# Nanobody variants against a bacterial YlxP-like protein

Target, a bacterial YlxP-like protein: MVLGVLTVEYRLHGNDSLKGKRRIANSLKQKVRNTFNVAIAEVETEDSLTMLRLAVVSVSNSHQHLQSRLDKCLAMMEAVCPEEMVYSDIEIFAAD

Starting nanobody, numbered sequentially along the chain: QLQLVESGGGLVQPGGSLRLSCEASGFTSDTFAMMWYRQAPGKQRELVAFIDDEGNIYYADSVKGRFTISRDNAKNTVYLQMNSLRPEDTAIYYCAKTVSISSGGESYWGKGTPVTVSS

The predicted pose of the binder on its target:
């Protein structure tokens, strides 16, 4: 069994309110949750108006399948969100 | 070499239907993810629909219930069935494919097929 974490970070150009950031973040999280069998949450950037860091986690019996799922998730997140993605990383761990 | 060829665009009246096709050739591993984008004059390119090899599907809110993405793996072809077309659907429609090589993958794009919806 393997666990995987996709981490992405967006720079929110021109955002000056928490309400504006929440709208962007909630829309993206809902799109990801509705498309993929993953969990997603904001991490580390809750107090920032201009940065949005999201962690996506999933589980599989196959390292290759999990890598593929997270790569597809990253591709979709890049495609649906007009904000600049400034960082991404995928880590996969054996969990048994 | 690696090619994505879109077809099926054209002029149609509001309420009409079109079926776009995207044929992929030259790819050795062809089951990752396929996408349809569109770009209207003076606007940013937007993702319209996404389908992957596990059957995960995404639609933009502006097209949900009207557009259907599907794939035929035997023909290496992805389709976009567009029903109940509106003038705001007028755009150049692009097929794209993402191949996982590392984190982030590589993206390949077709030349686009124009769709015009007008009375």
């Amino acid at each position: 069994m393997v666990l995987g974490v996709l981490t992405v970070e967006y720079r929110l150009h021109g955002n000056d309110s928490l309400k504006g950031k929440r709208r962007i973040a909630n829309s993206l999280k809902q799109k990801v949750r509705n498309t993929f069998n993953v969990a997603i949450a904001e991490v580390e950037t809750e107090d920032s108006l201009t940065m949005l860091r999201l962690a996506v986690v999933s589980v599989s019996n196959s390292h290759q399948h999990l890598q593929s799922r997270l790569d597809k998730c990253l591709a979709m997140m890049e495609a649906v969100c007009p904000e600049e993605m400034v960082y991404s990383d995928i880590e996969i761990f054996a969990a048994d | 070499q690696l090619q994505l060829v879109e077809s099926g665009g054209g002029l149609v009246q509001p309420g009409g239907s079109l079926r776009l096709s995207c044929e992929a050739s030259g790819f050795t591993s062809d089951t990752f993810a396929m996408m349809w984008y569109r770009q209207a004059p003076g606007k940013q390119r937007e993702l319209v629909a996404f389908i992957d090899d596990e059957g995960n599907i995404y639609y933009a809110d502006s097209v949900k219930g009207r557009f259907t993405i599907s794939r035929d793996n035997a023909k290496n072809t992805v389709y976009l069935q567009m029903n109940s077309l509106r003038p705001e659907d007028t755009a150049i429609y692009y097929c794209a494919k993402t191949v996982s090589i590392s984190s982030g993958g590589e993206s390949y794009w077709g030349k686009g097929t124009p769709v015009t919806v007008s009375s």

All structures here were computed, and every effect on binding is a prediction rather than a measurement.

## CDR2 and its neighbouring loops

Trial 1 introduced Asp52→Ile/Tyr58→Phe into the binder's CDR2, and predicted affinity fell sharply. In the parent sequence, the best design at that point, Asp52 lay against target Lys72 and Tyr58 against target Lys31 and Val80. The variant could not be placed reliably on the target. Losing either the carboxylate beside a lysine or the tyrosine hydroxyl could have been responsible.

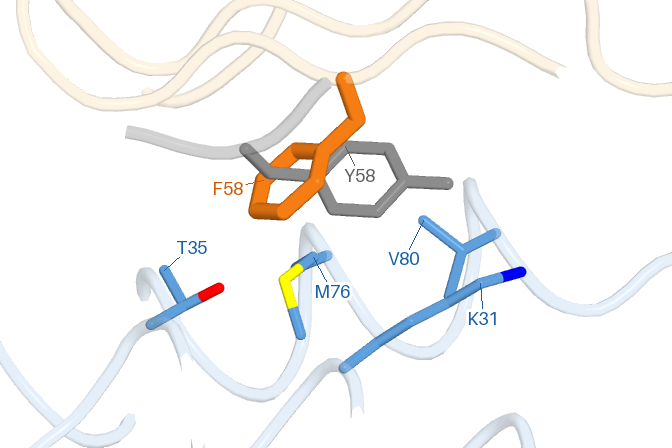
Tyr58→Phe near target Lys31, Thr35, Met76 and Val80, with the old side chain gray, the new one orange and target residues blue. In every panel, a dashed line is a polar contact in that particular model; some don't hold up in repeat predictions, and the text doesn't count them.

In trial 2, the CDR2 mutation Glu54→Gln ranked far worse. Glu54 had only grazed target Arg69 and Lys72, yet no dependable binding mode remained. Glutamine keeps roughly the same shape without the charge, which suggests that attraction to these basic residues mattered even without close packing.

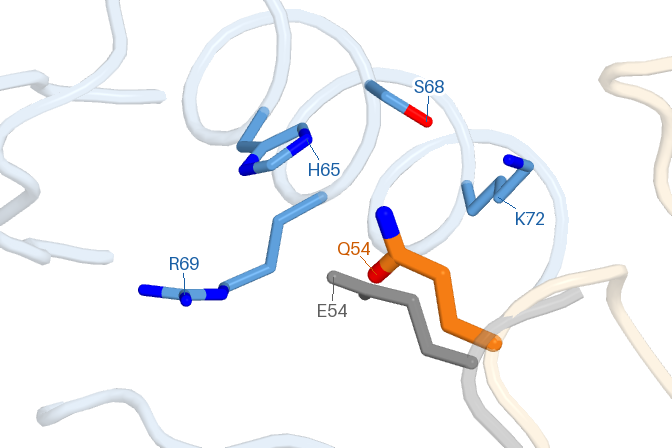
Glu54→Gln beside target His65, Ser68, Arg69 and Lys72.

Trial 3 combined Phe50→Ile/Ile57→Gln in CDR2 and was predicted to be very harmful. Phe50 had rested on target Phe36 and Met76, whereas Ile57 only brushed target Thr35. The variant's position was uncertain. Loss of aromatic packing is a plausible cause, although the mutations were not separated.

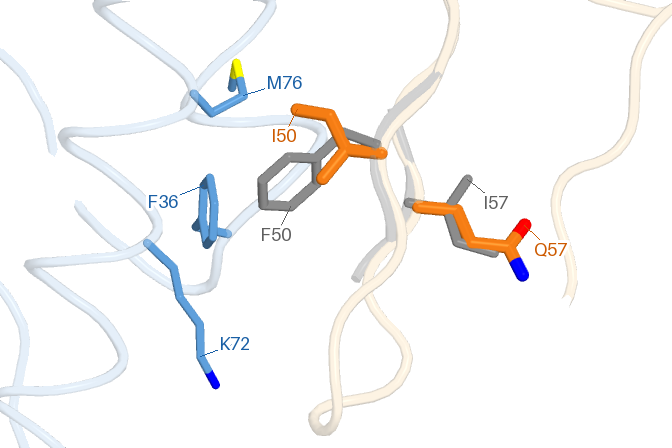
Phe50→Ile/Ile57→Gln, overlaid on the parent's pose, with target Phe36, Lys72 and Met76.

Tyr58→Pro, in trial 4, was expected to reduce affinity greatly. It removed the ring that met target Lys31 and Val80, and no convincing complex emerged. Proline cannot reach as far as tyrosine and may also have distorted the backbone.

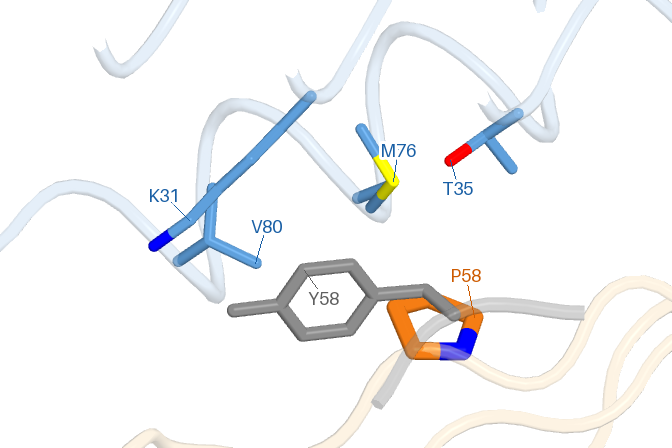
Tyr58→Pro with target Lys31, Thr35, Met76 and Val80.

Trial 5 paired CDR1 and CDR2 mutations, Phe32→His/Asp53→Gly, and ranked worse. Binder Phe32 had leaned on target Ser68 and Lys72, and Asp53 had formed a salt bridge with that lysine. With a more polar ring and the acid removed, the variant had no well-defined placement, and either change might have contributed.

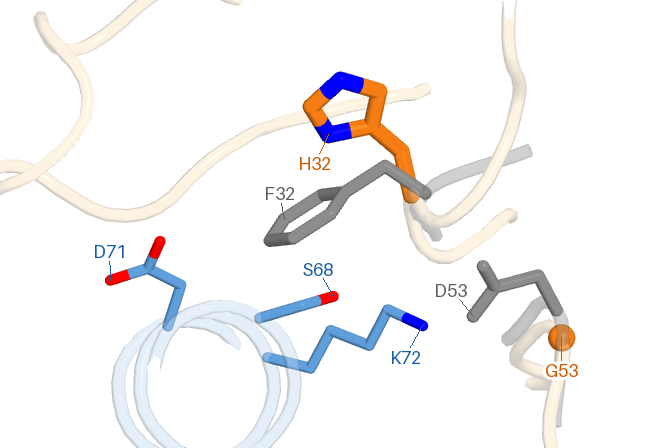
Phe32→His/Asp53→Gly near target Ser68, Asp71 and Lys72.

With Glu54→Gln/Tyr58→Asp in trial 6, predicted affinity dropped steeply. The pair removed a charge near target Arg69 and Lys72 and substituted a short acid for the ring against target Lys31 and Val80. The binding mode was unresolved. Because Glu54→Gln alone had already ranked far worse, this trial said little about Asp58.

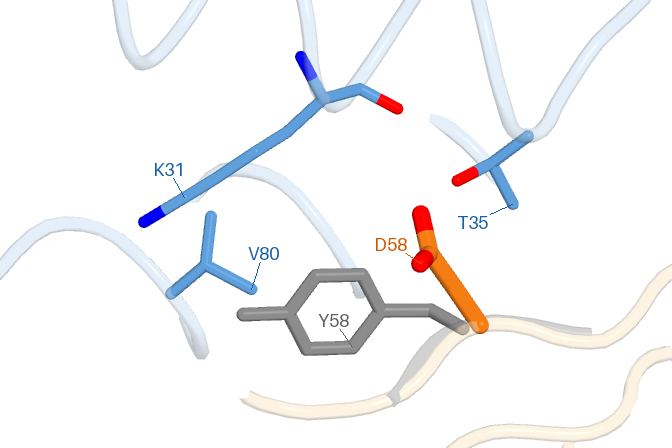
Tyr58→Asp, overlaid on the parent's pose, with target Lys31, Thr35 and Val80.

Trial 7, Phe50→Arg/Ser100→Lys, was predicted to be strongly deleterious. Phe50 had covered target Phe36 and Met76, while Ser100 in CDR3 touched and hydrogen-bonded to target Asp71. No reliable complex was obtained. Arginine probably suited the hydrophobic patch poorly, and lysine may have been too long for the serine's site, but neither effect was isolated.

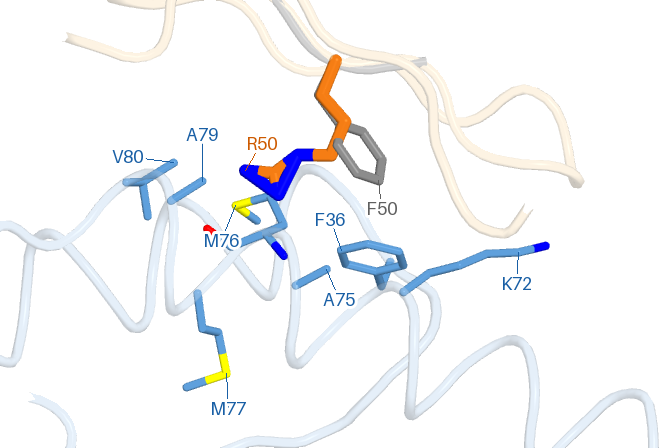
Phe50→Arg, overlaid on the parent's pose, amid target residues including Phe36, Met76 and Ala79.

## Position 98 in CDR3

Trial 8 made the mutation Thr98→Trp, and predicted affinity rose. Threonine had scarcely reached target Ala75, whereas tryptophan lay against Asp71 and Lys72 on the target helix, probably filling unused space. Elsewhere, binder Phe50 gained contact with target Thr35, and Asp52 and Glu54 formed salt bridges to target Lys72 and Arg69, respectively. Binder Phe32 lost its contacts with target Ser68 and Lys72. This variant became the parent sequence.

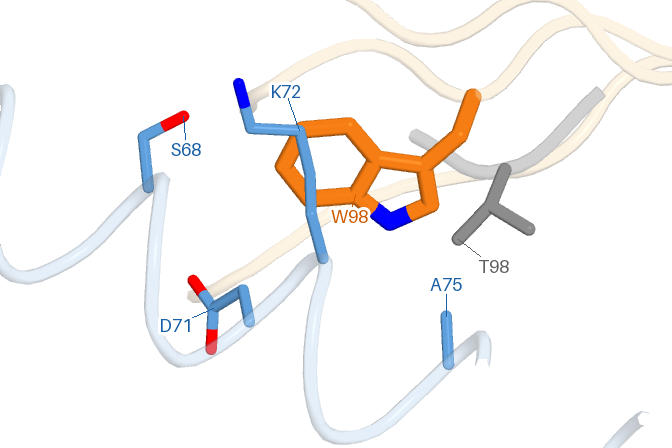
Thr98→Trp beside target Ser68, Asp71, Lys72 and Ala75.

Trp98→Gln, in trial 9, ranked worse than the new parent sequence. Glutamine touched target Ala75 but gave up the packing on target Asp71 and Lys72. A flexible polar chain apparently covered the helix less well than a broad ring, and Trp98 was retained.

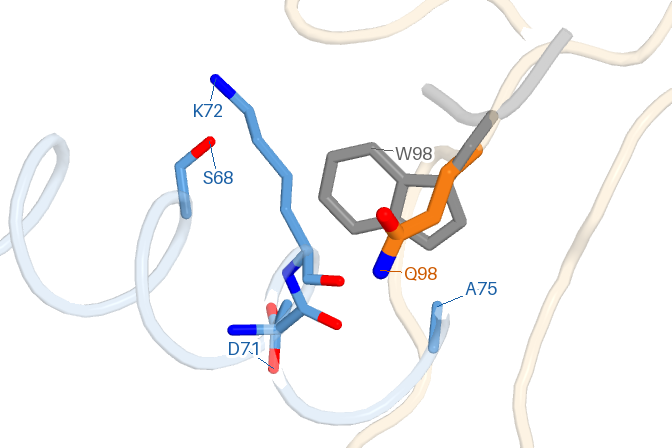
Trp98→Gln beside target Ser68, Asp71, Lys72 and Ala75.

## The loops around target Lys72

In trial 10, Glu54→Tyr was predicted to be highly harmful. By then Glu54 formed salt bridges with target Arg69 and Lys72, and the tyrosine variant found no clear binding mode. Tyrosine and glutamine differ greatly in size but are both neutral, pointing to charge as the important property here.

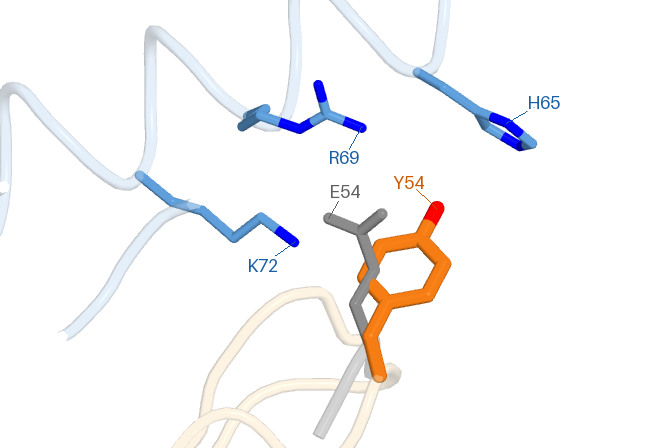
Glu54→Tyr, overlaid on the parent's pose, with target His65, Arg69 and Lys72.

Trial 11 changed the adjacent residue, Asp53→Thr, and predicted affinity fell markedly. The aspartate had paired with target Lys72, and without it the binder could not be positioned with confidence. Threonine can form hydrogen bonds, but these were probably a poor substitute for a salt bridge.

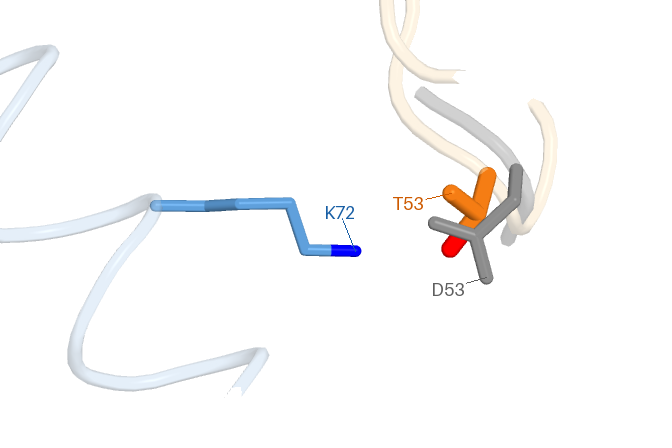
Asp53→Thr, overlaid on the parent's pose, with target Lys72.

Phe50→Ser ranked far worse in trial 12. The parent's ring sat against target Thr35 and Phe36, whereas the serine variant gave no trustworthy complex. This single mutation supported what trials 3 and 7 could only suggest, that the patch favors a large hydrophobic ring.

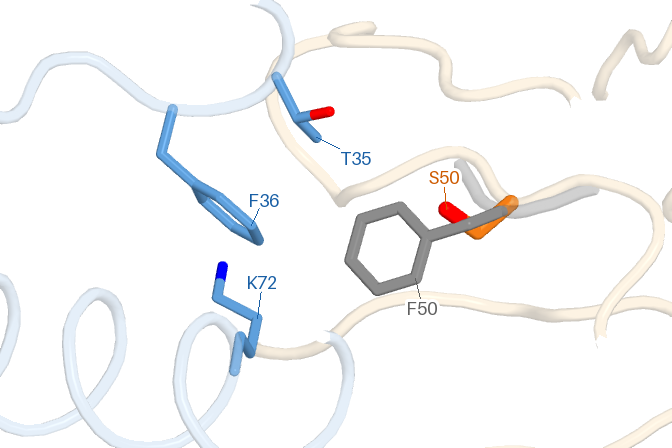
Phe50→Ser, overlaid on the parent's pose, with target Thr35, Phe36 and Lys72.

Trial 13 tested Trp98→Phe, which was expected to enhance affinity. Phenylalanine kept the contacts with target Asp71 and Lys72 and added target Ala75. Nearby, binder Ser100 settled against target Ser68 and recovered its hydrogen bond to target Asp71. The smaller ring seemed to fit the helix better, implying that shape mattered more than bulk alone. Phe98 was carried forward.

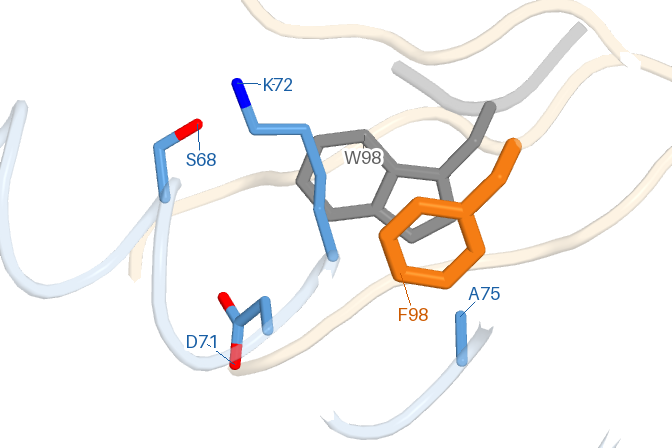
Trp98→Phe with target Ser68, Asp71, Lys72 and Ala75.

The CDR1 pair Thr31→Pro/Ala33→Leu, in trial 14, was predicted to be beneficial. Both positions kept their partners, target Ser68 and Lys72, respectively. Binder Tyr58 gained contact with target Met76, while Asp52 lost its packing on target Lys72, Glu54 its salt bridge to target Arg69, and Asn56 its contact with target Thr35. These shifts did not clearly explain the gain. Proline may have stiffened the loop or leucine added nonpolar surface, but neither was tested alone. Both entered the parent sequence.

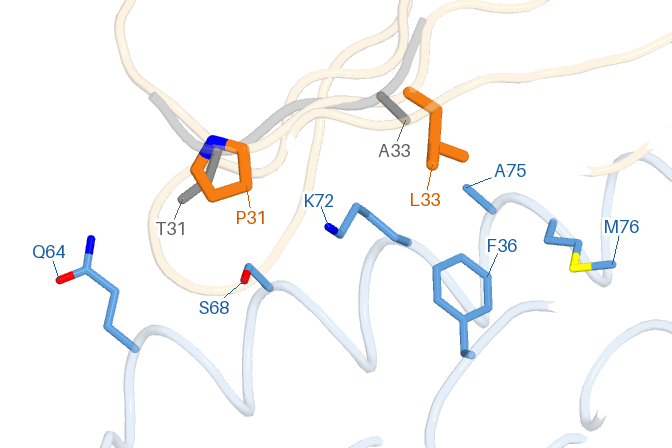
Thr31→Pro/Ala33→Leu among target residues including Ser68, Lys72, Ala75 and Met76.

With Asp53→Tyr in trial 15, predicted affinity fell a long way. The salt bridge to target Lys72 was no longer possible, and the variant's placement was uncertain. As with threonine, the missing negative charge was the likeliest cause.

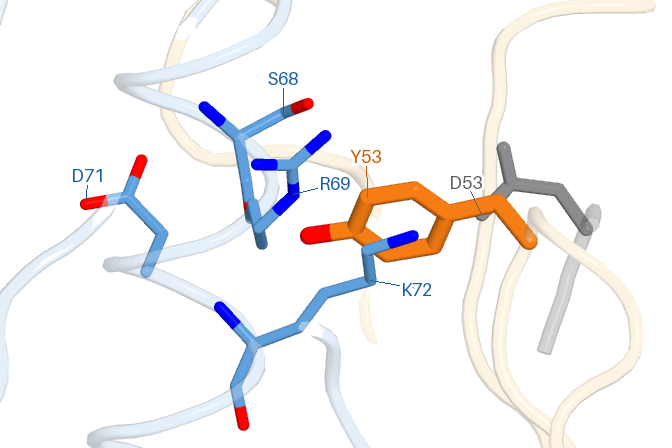
Asp53→Tyr, overlaid on the parent's pose, with target Ser68, Arg69, Asp71 and Lys72.

## The end of CDR2 and the CDR3 loop

Trial 16, Tyr58→Gln, was expected to reduce affinity substantially. Tyrosine had spanned target Lys31, Met76 and Val80. Glutamine instead hydrogen-bonded to target Thr35, and binder Phe50 lost contact with target Phe36. The new polar interaction apparently could not repay the lost nonpolar packing.

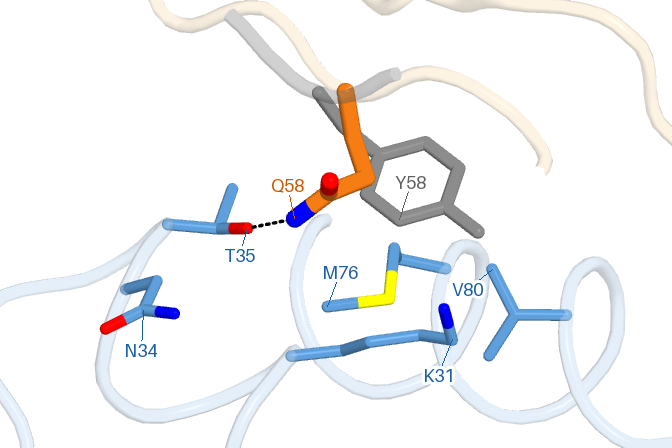
Tyr58→Gln near target Lys31, Asn34, Thr35, Met76 and Val80.

In trial 17, Asp53→Val/Tyr58→Phe ranked far worse. The mutations removed the acid paired with target Lys72 and the hydroxyl of the ring lying on target Lys31, Met76 and Val80, leaving no credible binding mode. Earlier results suggest that losing Asp53 could have sufficed, so the effect of Phe58 remained unknown.

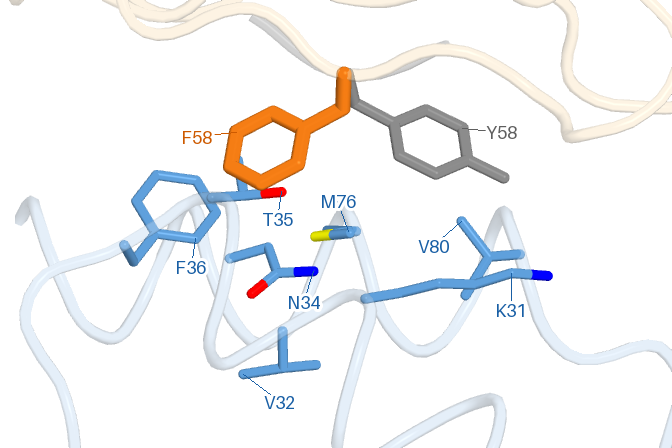
Tyr58→Phe, overlaid on the parent's pose, with target residues including Lys31, Met76 and Val80.

Trial 18 placed Ser103→Asp in CDR3 and was predicted to be severely deleterious. Neither side chain made a persistent contact with the target, so direct interactions did not explain the result. Binder Phe98 lost contact with target Lys72 and Ser100 with target Ser68, while Asp52 regained its packing on target Lys72. The new charge may have acted indirectly by shifting the loop.

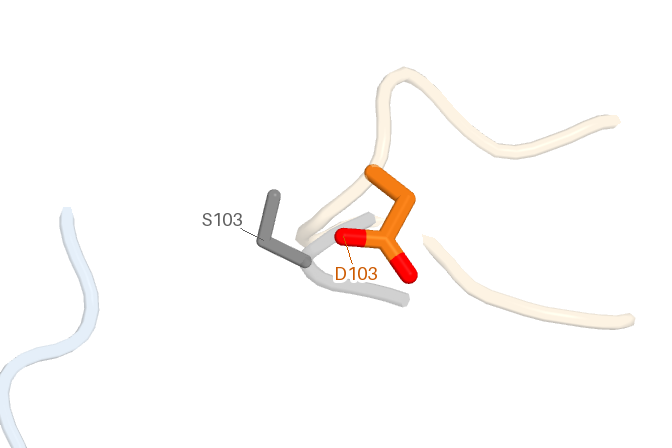
Ser103→Asp, with the old binder overlaid on the new pose and no target residue near enough to draw.

## The interface as a whole

The best design came from trial 14. It carried Thr31→Pro/Ala33→Leu/Thr98→Phe, ranked far better than the starting nanobody and had a confidently predicted interface.

Final sequence: QLQLVESGGGLVQPGGSLRLSCEASGFTSDPFLMMWYRQAPGKQRELVAFIDDEGNIYYADSVKGRFTISRDNAKNTVYLQMNSLRPEDTAIYYCAKFVSISSGGESYWGKGTPVTVSS

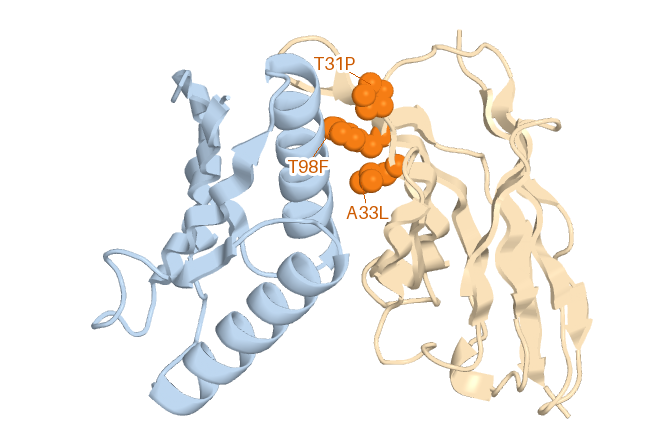
The final complex, with the target pale blue, the binder pale orange and side chains that differ from the start as orange spheres.

The predictions favored a binder that surrounded target Lys72. Binder Asp52, Asp53 and Glu54 formed salt bridges to it, while Leu33 and Phe98 packed against it. Single mutations supported keeping acids at positions 53 and 54, whereas Asp52 was changed only in combination.

They also favored aromatic side chains on the neighbouring surface: Phe50 against target Thr35, Phe36 and Met76; Tyr58 against target Lys31, Met76 and Val80; and Phe98 along target Asp71, Lys72 and Ala75. At position 98, phenylalanine outranked tryptophan, which outranked threonine and glutamine. Pro31 and Leu33 were favored as a pair. Binder Pro31 and Ser100 met target Ser68, and Ser100 hydrogen-bonded to target Asp71. Framework Tyr37 and Leu47 rested on target Ala79 but were never varied.

The predictions argued against neutralizing the CDR2 acids, replacing the interface rings with small or polar side chains, and placing aspartate at binder position 103. As positions 54 and 103 showed, a residue with little direct contact could still matter greatly to predicted affinity.